# Mutating a minibinder against a Selenomonas toxin

The starting design is an 84-residue minibinder that lays a loop and a helix against a mostly helical patch of its target, a type II toxin-antitoxin system RelE/ParE family toxin from Selenomonas. All structures and binding outcomes here are computed predictions, not laboratory measurements.

Target sequence: MDIVYKNKNVESVCVDYRVAKRRYNSKIAEKLFAALELIRNAESIKDVALYPPFHFHALKGDWNGFFAIDLGRRLGYRLIVRPKRGGNYVTAAEVFSASAVEIIVIQIEEVSNHYE

Starting binder: NDPDLEEVTVPKSVEVGGFVVEDLVLRESKADGFIKKVSAKARDKKTGKIYSRTTPLEHPMARSNLDDIQIVLVFKALRRIRRQ

The two are predicted to dock like this:
Amino acid sequence: MDIVYKNKNVESVCVDYRVAKRRYNSKIAEKLFAALELIRNAESIKDVALYPPFHFHALKGDWNGFFAIDLGRRLGYRLIVRPKRGGNYVTAAEVFSASAVEIIVIQIEEVSNHYE
Amino acid sequence: NDPDLEEVTVPKSVEVGGFVVEDLVLRESKADGFIKKVSAKARDKKTGKIYSRTTPLEHPMARSNLDDIQIVLVFKALRRIRRQ
């Protein structure tokens, strides 16, 4: 997939291991970079959604249209993302449908230890 | 062949994502120890076809990410299958 970033702060964490390690720790940085590399090599959001260790799922309420990827079972961090098509955010209905193979852009929103 | 990289052979094969990943070689940076390139054979269990790859990593990974590296290789093999 093509990876884009919400802002420069998110980008700096996701492209520089030393920044990620300093912001979080070495274990979170390693899991973050493993997730980003997997996403980069996924053809579409379908591969991401079907990869069981990610526990990829839609968020609810005020986070409607956002999705979470687990960064490690006991680490308590998640990668929050927004899939995009044609420059527009997509719905959970589109992500979990046959249209998933057409969703090839993903925006990284944040690395979070708190989500709903 | 890169003088800044050290080659590490992983002797164990693993079954993952409908593939057997075998002959895995990690190329680690001598400066920081991160894995910069990987090569392996990904054998599709359904067809028996082998997808051999040397793959640079955009996001540096450590040996603790070995399972994740194997999935990267599976994703690469799937993209090649879908393009045929």

The binder's loop, from Glu58 to Ser64, runs along the target helix carrying Glu30, Phe33, Glu37 and Arg40. The binder's helix sets Asp68, Ile71, Val72 and Phe75 around target Leu38, while its Arg82 pairs with target Glu43 and Asp47. Each mutant is compared with its parent, the best design so far.

## Mutant 1: Glu58Asn

Problem: Does Glu58Asn push predicted affinity up or down?

Solution: Far down. Binder Glu58 rests against target Arg40 and makes a backbone hydrogen bond with target Glu37. The shorter, neutral asparagine may suit the positive arginine less well, but the mutant cannot be placed reliably on the target.

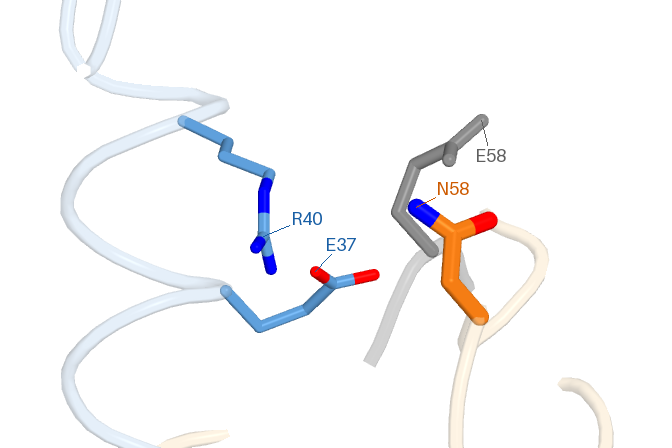
Glu58Asn, with the old side chain gray, the new one orange, and target Glu37 and Arg40 blue. Dashes in these pictures mark polar contacts in a single prediction; the text follows the consensus of the predictions, so the two can differ.

## Mutant 2: Asp67Pro

Problem: Is the Asp67Pro mutant predicted to bind more strongly than the parent?

Solution: No, much more weakly. Neither residue at this position in the binder's helix touches the target steadily, and binder Glu58 even gains a salt bridge to target Arg40. The contacts do not explain the loss.

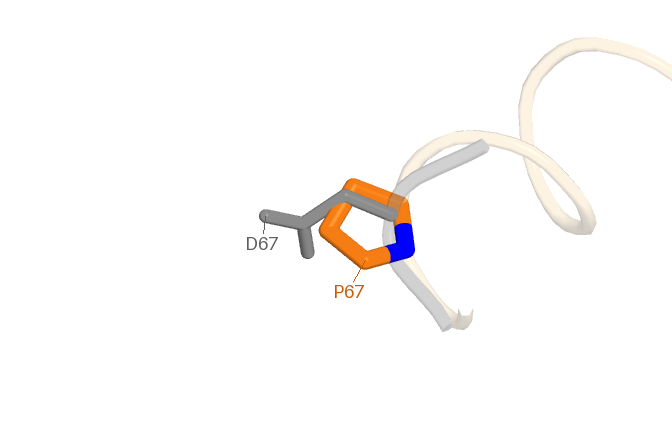
Asp67Pro, with no target residue near enough to draw.

## Mutant 3: Val72Ile

Problem: Assume Val72Ile is introduced. Is binding predicted to drop?

Solution: No, it is predicted to rise. Isoleucine meets target Glu37, Leu38 and Asn41, as valine does, and its extra carbon may fill the space better. Elsewhere, binder Glu58 gains a salt bridge to target Arg40, binder Asn65 reaches target Ala34, and binder Asp68 hydrogen-bonds to target Tyr51. Val72Ile is carried forward.

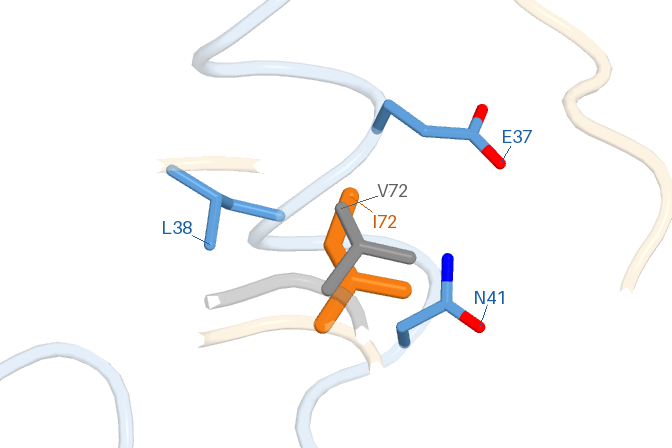
Val72Ile beside target Glu37, Leu38 and Asn41.

## Mutant 4: His59Val

Problem: Is it fair to say that His59Val outperforms the parent in predicted binding?

Solution: No, it falls far short. In the binder's loop, His59 lies against target Phe33, Leu36 and Glu37, holding the last through backbone and side-chain hydrogen bonds. Valine's smaller, nonpolar side chain probably cannot do both jobs, and no dependable binding arrangement emerges.

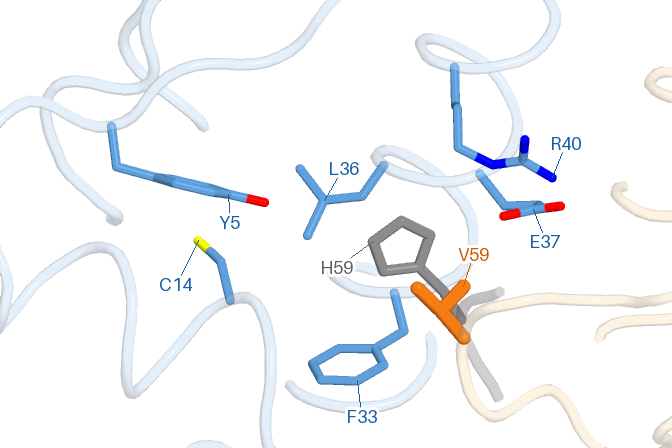
His59Val among target residues including Phe33, Leu36, Glu37 and Arg40.

## Mutant 5: Pro60Val, Met61Trp, Ile72Lys

Problem: Do Pro60Val, Met61Trp and Ile72Lys make the binder bind better?

Solution: No, predicted binding is much worse. In the parent, Pro60 touches target Phe33, Met61 covers target Ala34 and Glu37, and Ile72 adjoins target Leu38. A looser, bulkier loop or a charge beside leucine could hurt, but the mutant's placement is uncertain and no mutation is isolated.

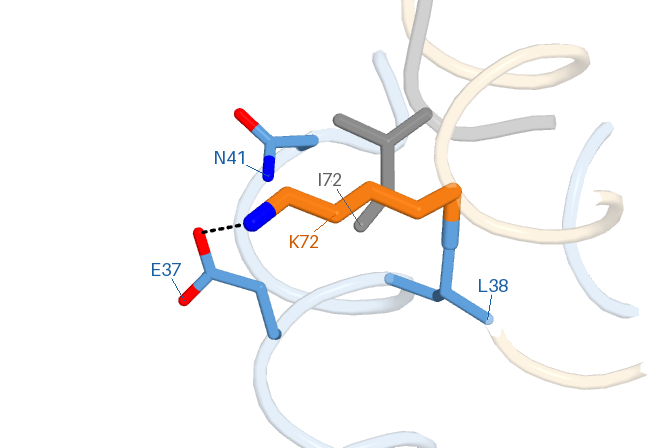
Ile72Lys beside target Glu37, Leu38 and Asn41.

## Mutant 6: Glu58Asn

Problem: With Glu58Asn on the Ile72 parent, is binding tightened or loosened?

Solution: Greatly loosened, by the prediction. This parent's Glu58 forms a salt bridge with target Arg40, which neutral asparagine cannot supply. That may contribute to the lack of a convincing complex.

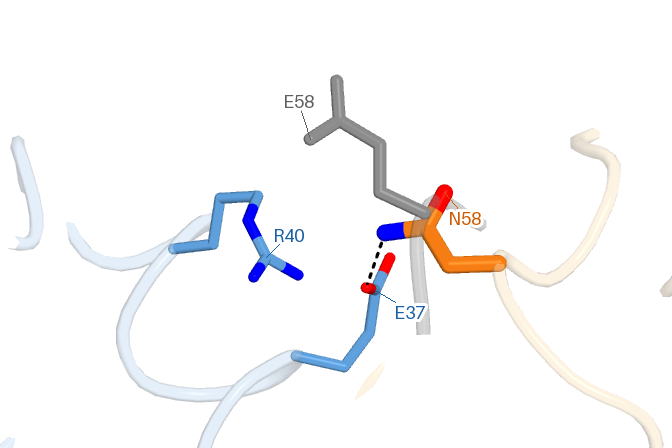
Glu58Asn near target Glu37 and Arg40.

## Mutant 7: Asp67Leu, Phe75Leu, Arg79Gly

Problem: Which way do Asp67Leu, Phe75Leu and Arg79Gly move predicted affinity?

Solution: Sharply down. Binder Phe75 spans target Leu38, Asn41, Ala42 and Asp47, whereas binder Asp67 and Arg79 only graze target Tyr51 and Glu43, respectively. Losing the broad ring may cost packing, and glycine may destabilize the helix. The mutant has no reliable placement, and these effects cannot be separated.

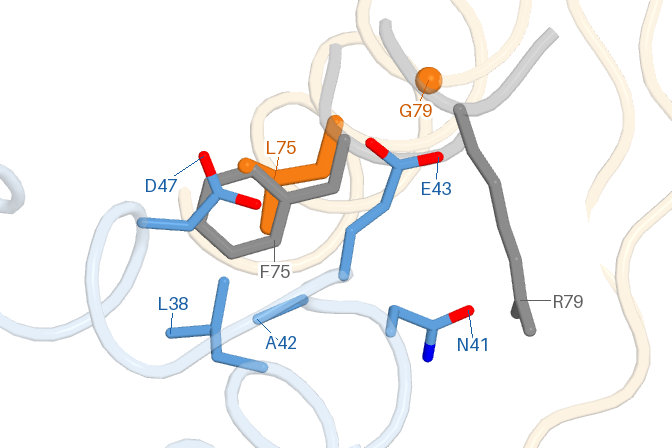
Phe75Leu and Arg79Gly with target Leu38, Asn41, Ala42, Glu43 and Asp47.

## Mutant 8: His59Val, Phe75Leu, Arg79Lys

Problem: Is the mutant with His59Val, Phe75Leu and Arg79Lys a stronger binder than the parent?

Solution: No, it is predicted to be far weaker. It gives up two well-seated rings, keeps a positive charge at peripheral position 79, and finds no clear fit. His59Val alone causes a large loss, so the other mutations cannot be judged.

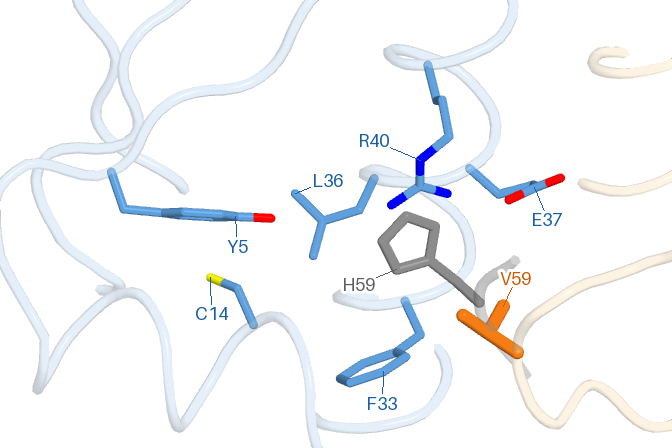
His59Val with nearby target residues including Phe33, Leu36 and Glu37.

## Mutant 9: Met61Lys

Problem: Suppose Met61Lys is introduced. Is binding predicted to drop?

Solution: Yes, steeply. Binder Met61 lies across target Ala34 and Glu37. Although lysine could in principle pair with that glutamate, the mutant's position is unresolved, suggesting that this spot prefers uncharged packing.

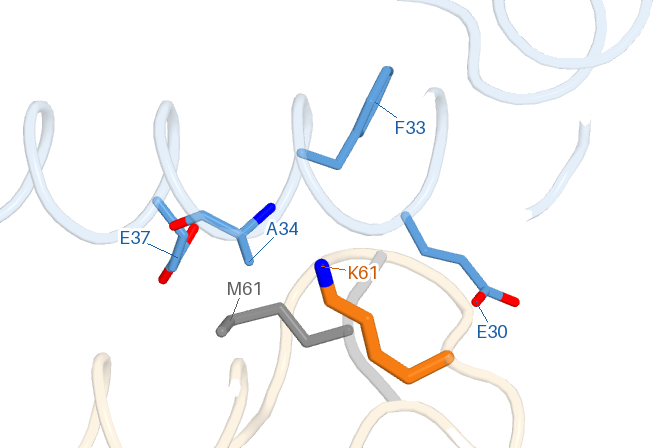
Met61Lys near target Glu30, Phe33, Ala34 and Glu37.

## Mutant 10: Glu58Ser, Ala62Leu, Asp68Met

Problem: Does combining Glu58Ser, Ala62Leu and Asp68Met outperform the parent?

Solution: No, it underperforms badly in predicted binding. Binder Ser58 trades the salt bridge to target Arg40 for a hydrogen bond, and binder Leu62 newly reaches target Glu30. Binder Met68 loses the hydrogen bond to target Tyr51 but adds packing against it, Ala35 and Phe54. The lost charge pair may outweigh this broader contact, though the cause is not isolated.

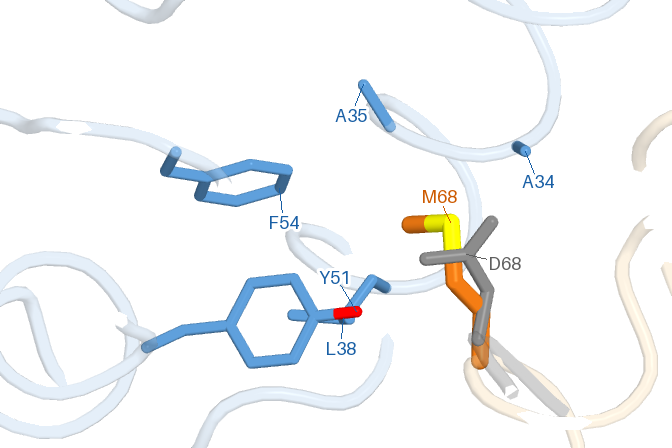
Asp68Met with target Ala34, Ala35, Leu38, Tyr51 and Phe54.

## Mutant 11: Asp68Ala

Problem: Does Asp68Ala help the binder hold its target?

Solution: Yes, predicted binding goes up. Alanine keeps contact with target Leu38 while giving up packing against Ala34 and the hydrogen bond to Tyr51. Binder Pro60 also reaches target Tyr17. Removing a charge from a largely nonpolar patch plausibly repays the lost bond. Asp68Ala joins Val72Ile in the parent.

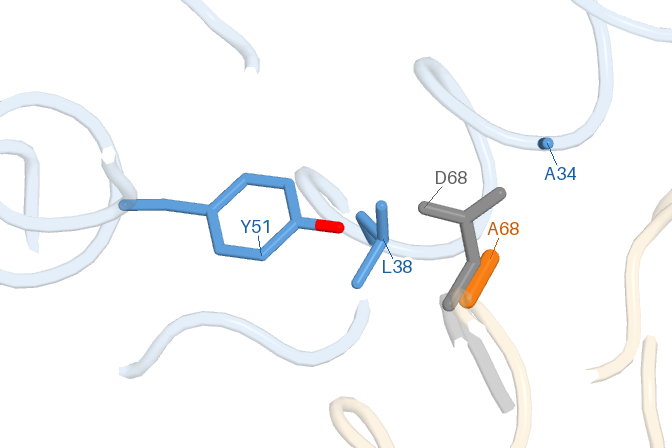
Asp68Ala beside target Ala34, Leu38 and Tyr51.

## Mutant 12: His59Val

Problem: With His59Val on the Ala68 parent, does binding tighten or loosen?

Solution: It loosens greatly, as modelled. The parent's His59 still combines packing with hydrogen bonds to target Glu37. With valine, no trustworthy complex appears, presumably because that combination is lost.

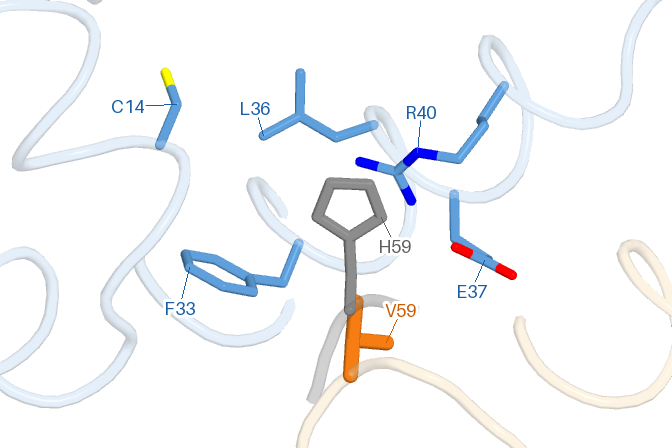
His59Val among target Cys14, Phe33, Leu36, Glu37 and Arg40.

## Mutant 13: Asn65Ala, Asp67Pro, Leu78Arg

Problem: Do Asn65Ala, Asp67Pro and Leu78Arg push predicted affinity up or down?

Solution: Up. On the binder's helix, Leu78 has no steady partner, but Arg78 takes over Arg82's salt bridges to target Glu43 and Asp47. Binder Ala65 only brushes target Ala34, and binder Pro67 skims target Tyr51. Binder His59 and Ala62 gain contact with target Arg40 and Glu30, respectively, while binder Ala68 eases off target Leu38.

Arginine suits the acidic patch, but no mutation earns sole credit, and Asp67Pro alone fares far worse on the starting design. All three are carried forward.

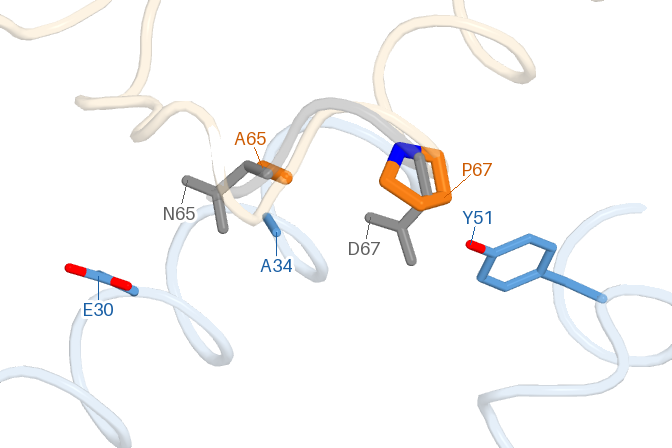
Asn65Ala and Asp67Pro with target Glu30, Ala34 and Tyr51.

## Mutant 14: Glu58Asn

Problem: Does Glu58Asn give a stronger binder than this parent?

Solution: No, predicted binding is far weaker. Binder Asn58 keeps the backbone hydrogen bond to target Glu37 but loses Arg40 entirely. The loop shifts toward target Ala34, and binder His59 loses target Phe33, Leu36 and its own backbone bond to Glu37. Glutamate appears to help hold the loop in place.

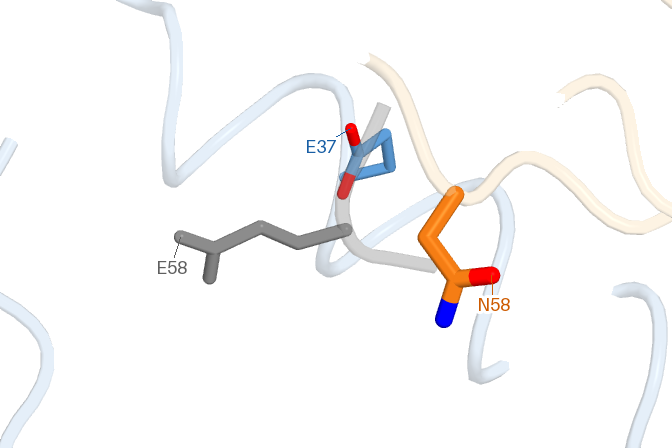
Glu58Asn near target Glu37, with the old binder overlaid on the new pose.

## Mutant 15: His59Val, Ile71Arg, Arg79Lys

Problem: Assume His59Val, Ile71Arg and Arg79Lys are introduced. Is binding expected to drop?

Solution: Yes, by a wide margin. Binder Val59 touches target Phe33 and Glu37 but lacks histidine's hydrogen bonds and its reach to Leu36 and Arg40. Binder Leu57 and Glu58 also lose their hold on target Glu37. Binder Arg71 and Lys79 keep their predecessors' contacts, making His59Val the likeliest cause, though unproven here.

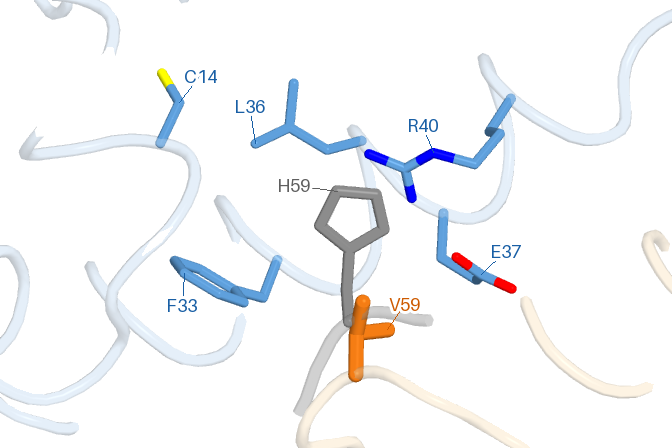
His59Val beside target Cys14, Phe33, Leu36, Glu37 and Arg40.

## Mutant 16: Ser64Ala

Problem: Is it fair to say that Ser64Ala outperforms the parent?

Solution: No, it underperforms in computed binding. Alanine lacks the hydroxyl with which binder Ser64 hydrogen-bonds to target Glu30. Binder His59 also loses target Arg40, and binder Pro60 loses target Tyr17, suggesting that serine steadies the loop.

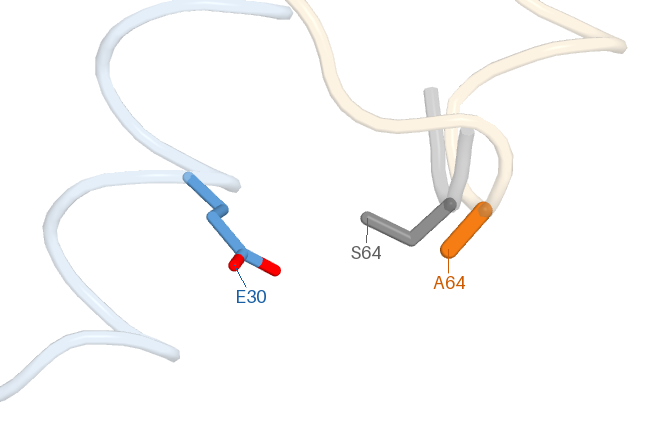
Ser64Ala near target Glu30.

## Mutant 17: Pro60Ala, Ala68Leu, Arg78Gln

Problem: Do Pro60Ala, Ala68Leu and Arg78Gln improve binding?

Solution: No, predicted binding is much worse. The parent's Pro60 rests against target Tyr17 and Phe33, its Ala68 lightly touches target Ala34, Leu38 and Tyr51, and its Arg78 pairs with the acidic patch. Lost packing, crowding or lost charge could each matter, but the mutant's placement is too uncertain to tell.

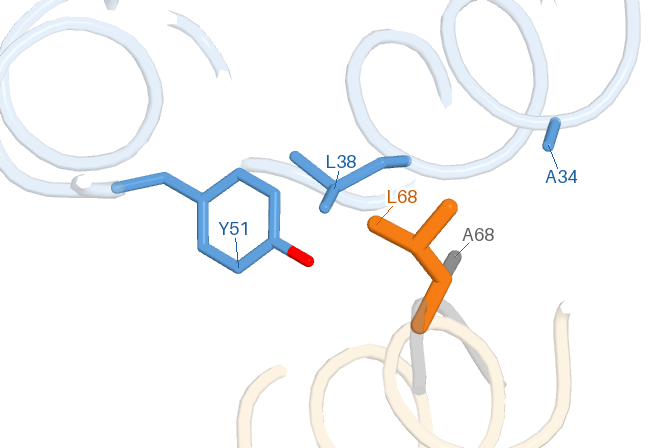
Ala68Leu beside target Ala34, Leu38 and Tyr51.

## What this target wants from a binder

The best design is mutant 13, carrying Asn65Ala, Asp67Pro, Asp68Ala, Val72Ile and Leu78Arg. It is predicted to bind far better than the start, with a confidently modelled interface.

Final binder: NDPDLEEVTVPKSVEVGGFVVEDLVLRESKADGFIKKVSAKARDKKTGKIYSRTTPLEHPMARSALPAIQIILVFKARRRIRRQ

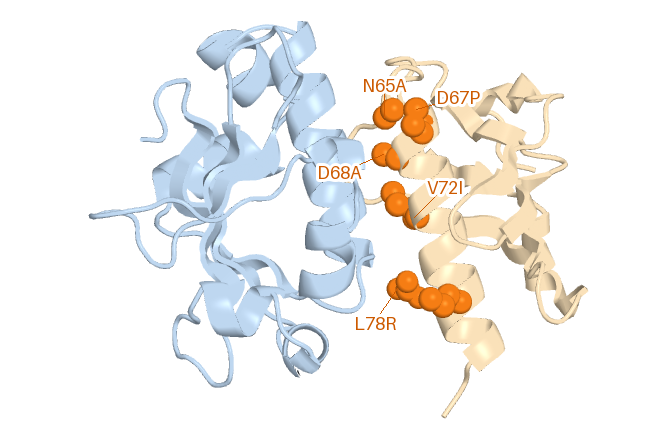
The final complex, with the target pale blue, the binder pale orange, and side chains that differ from the start as orange spheres.

In the binder's loop, the predictions favor glutamate at 58 facing target Arg40, histidine at 59 to pack and hydrogen-bond at target Glu37, uncharged methionine at 61, and a serine hydroxyl at 64 for target Glu30. Binder Pro60 fits against the target's aromatic rings, though it is never changed alone.

Along the binder's helix, they favor a nonpolar face around target Leu38, with isoleucine over valine at 72 and alanine over aspartate at 68. Binder Ile71 and Phe75 complete that face, and Arg78 offers positive charge to target Glu43 and Asp47, although these three are tested only in combinations.

The predictions argue against Glu58Asn, His59Val, Met61Lys and Ser64Ala, and against assuming that Asp67Pro helps alone. They also caution against adding contacts at the expense of the loop's polar anchors.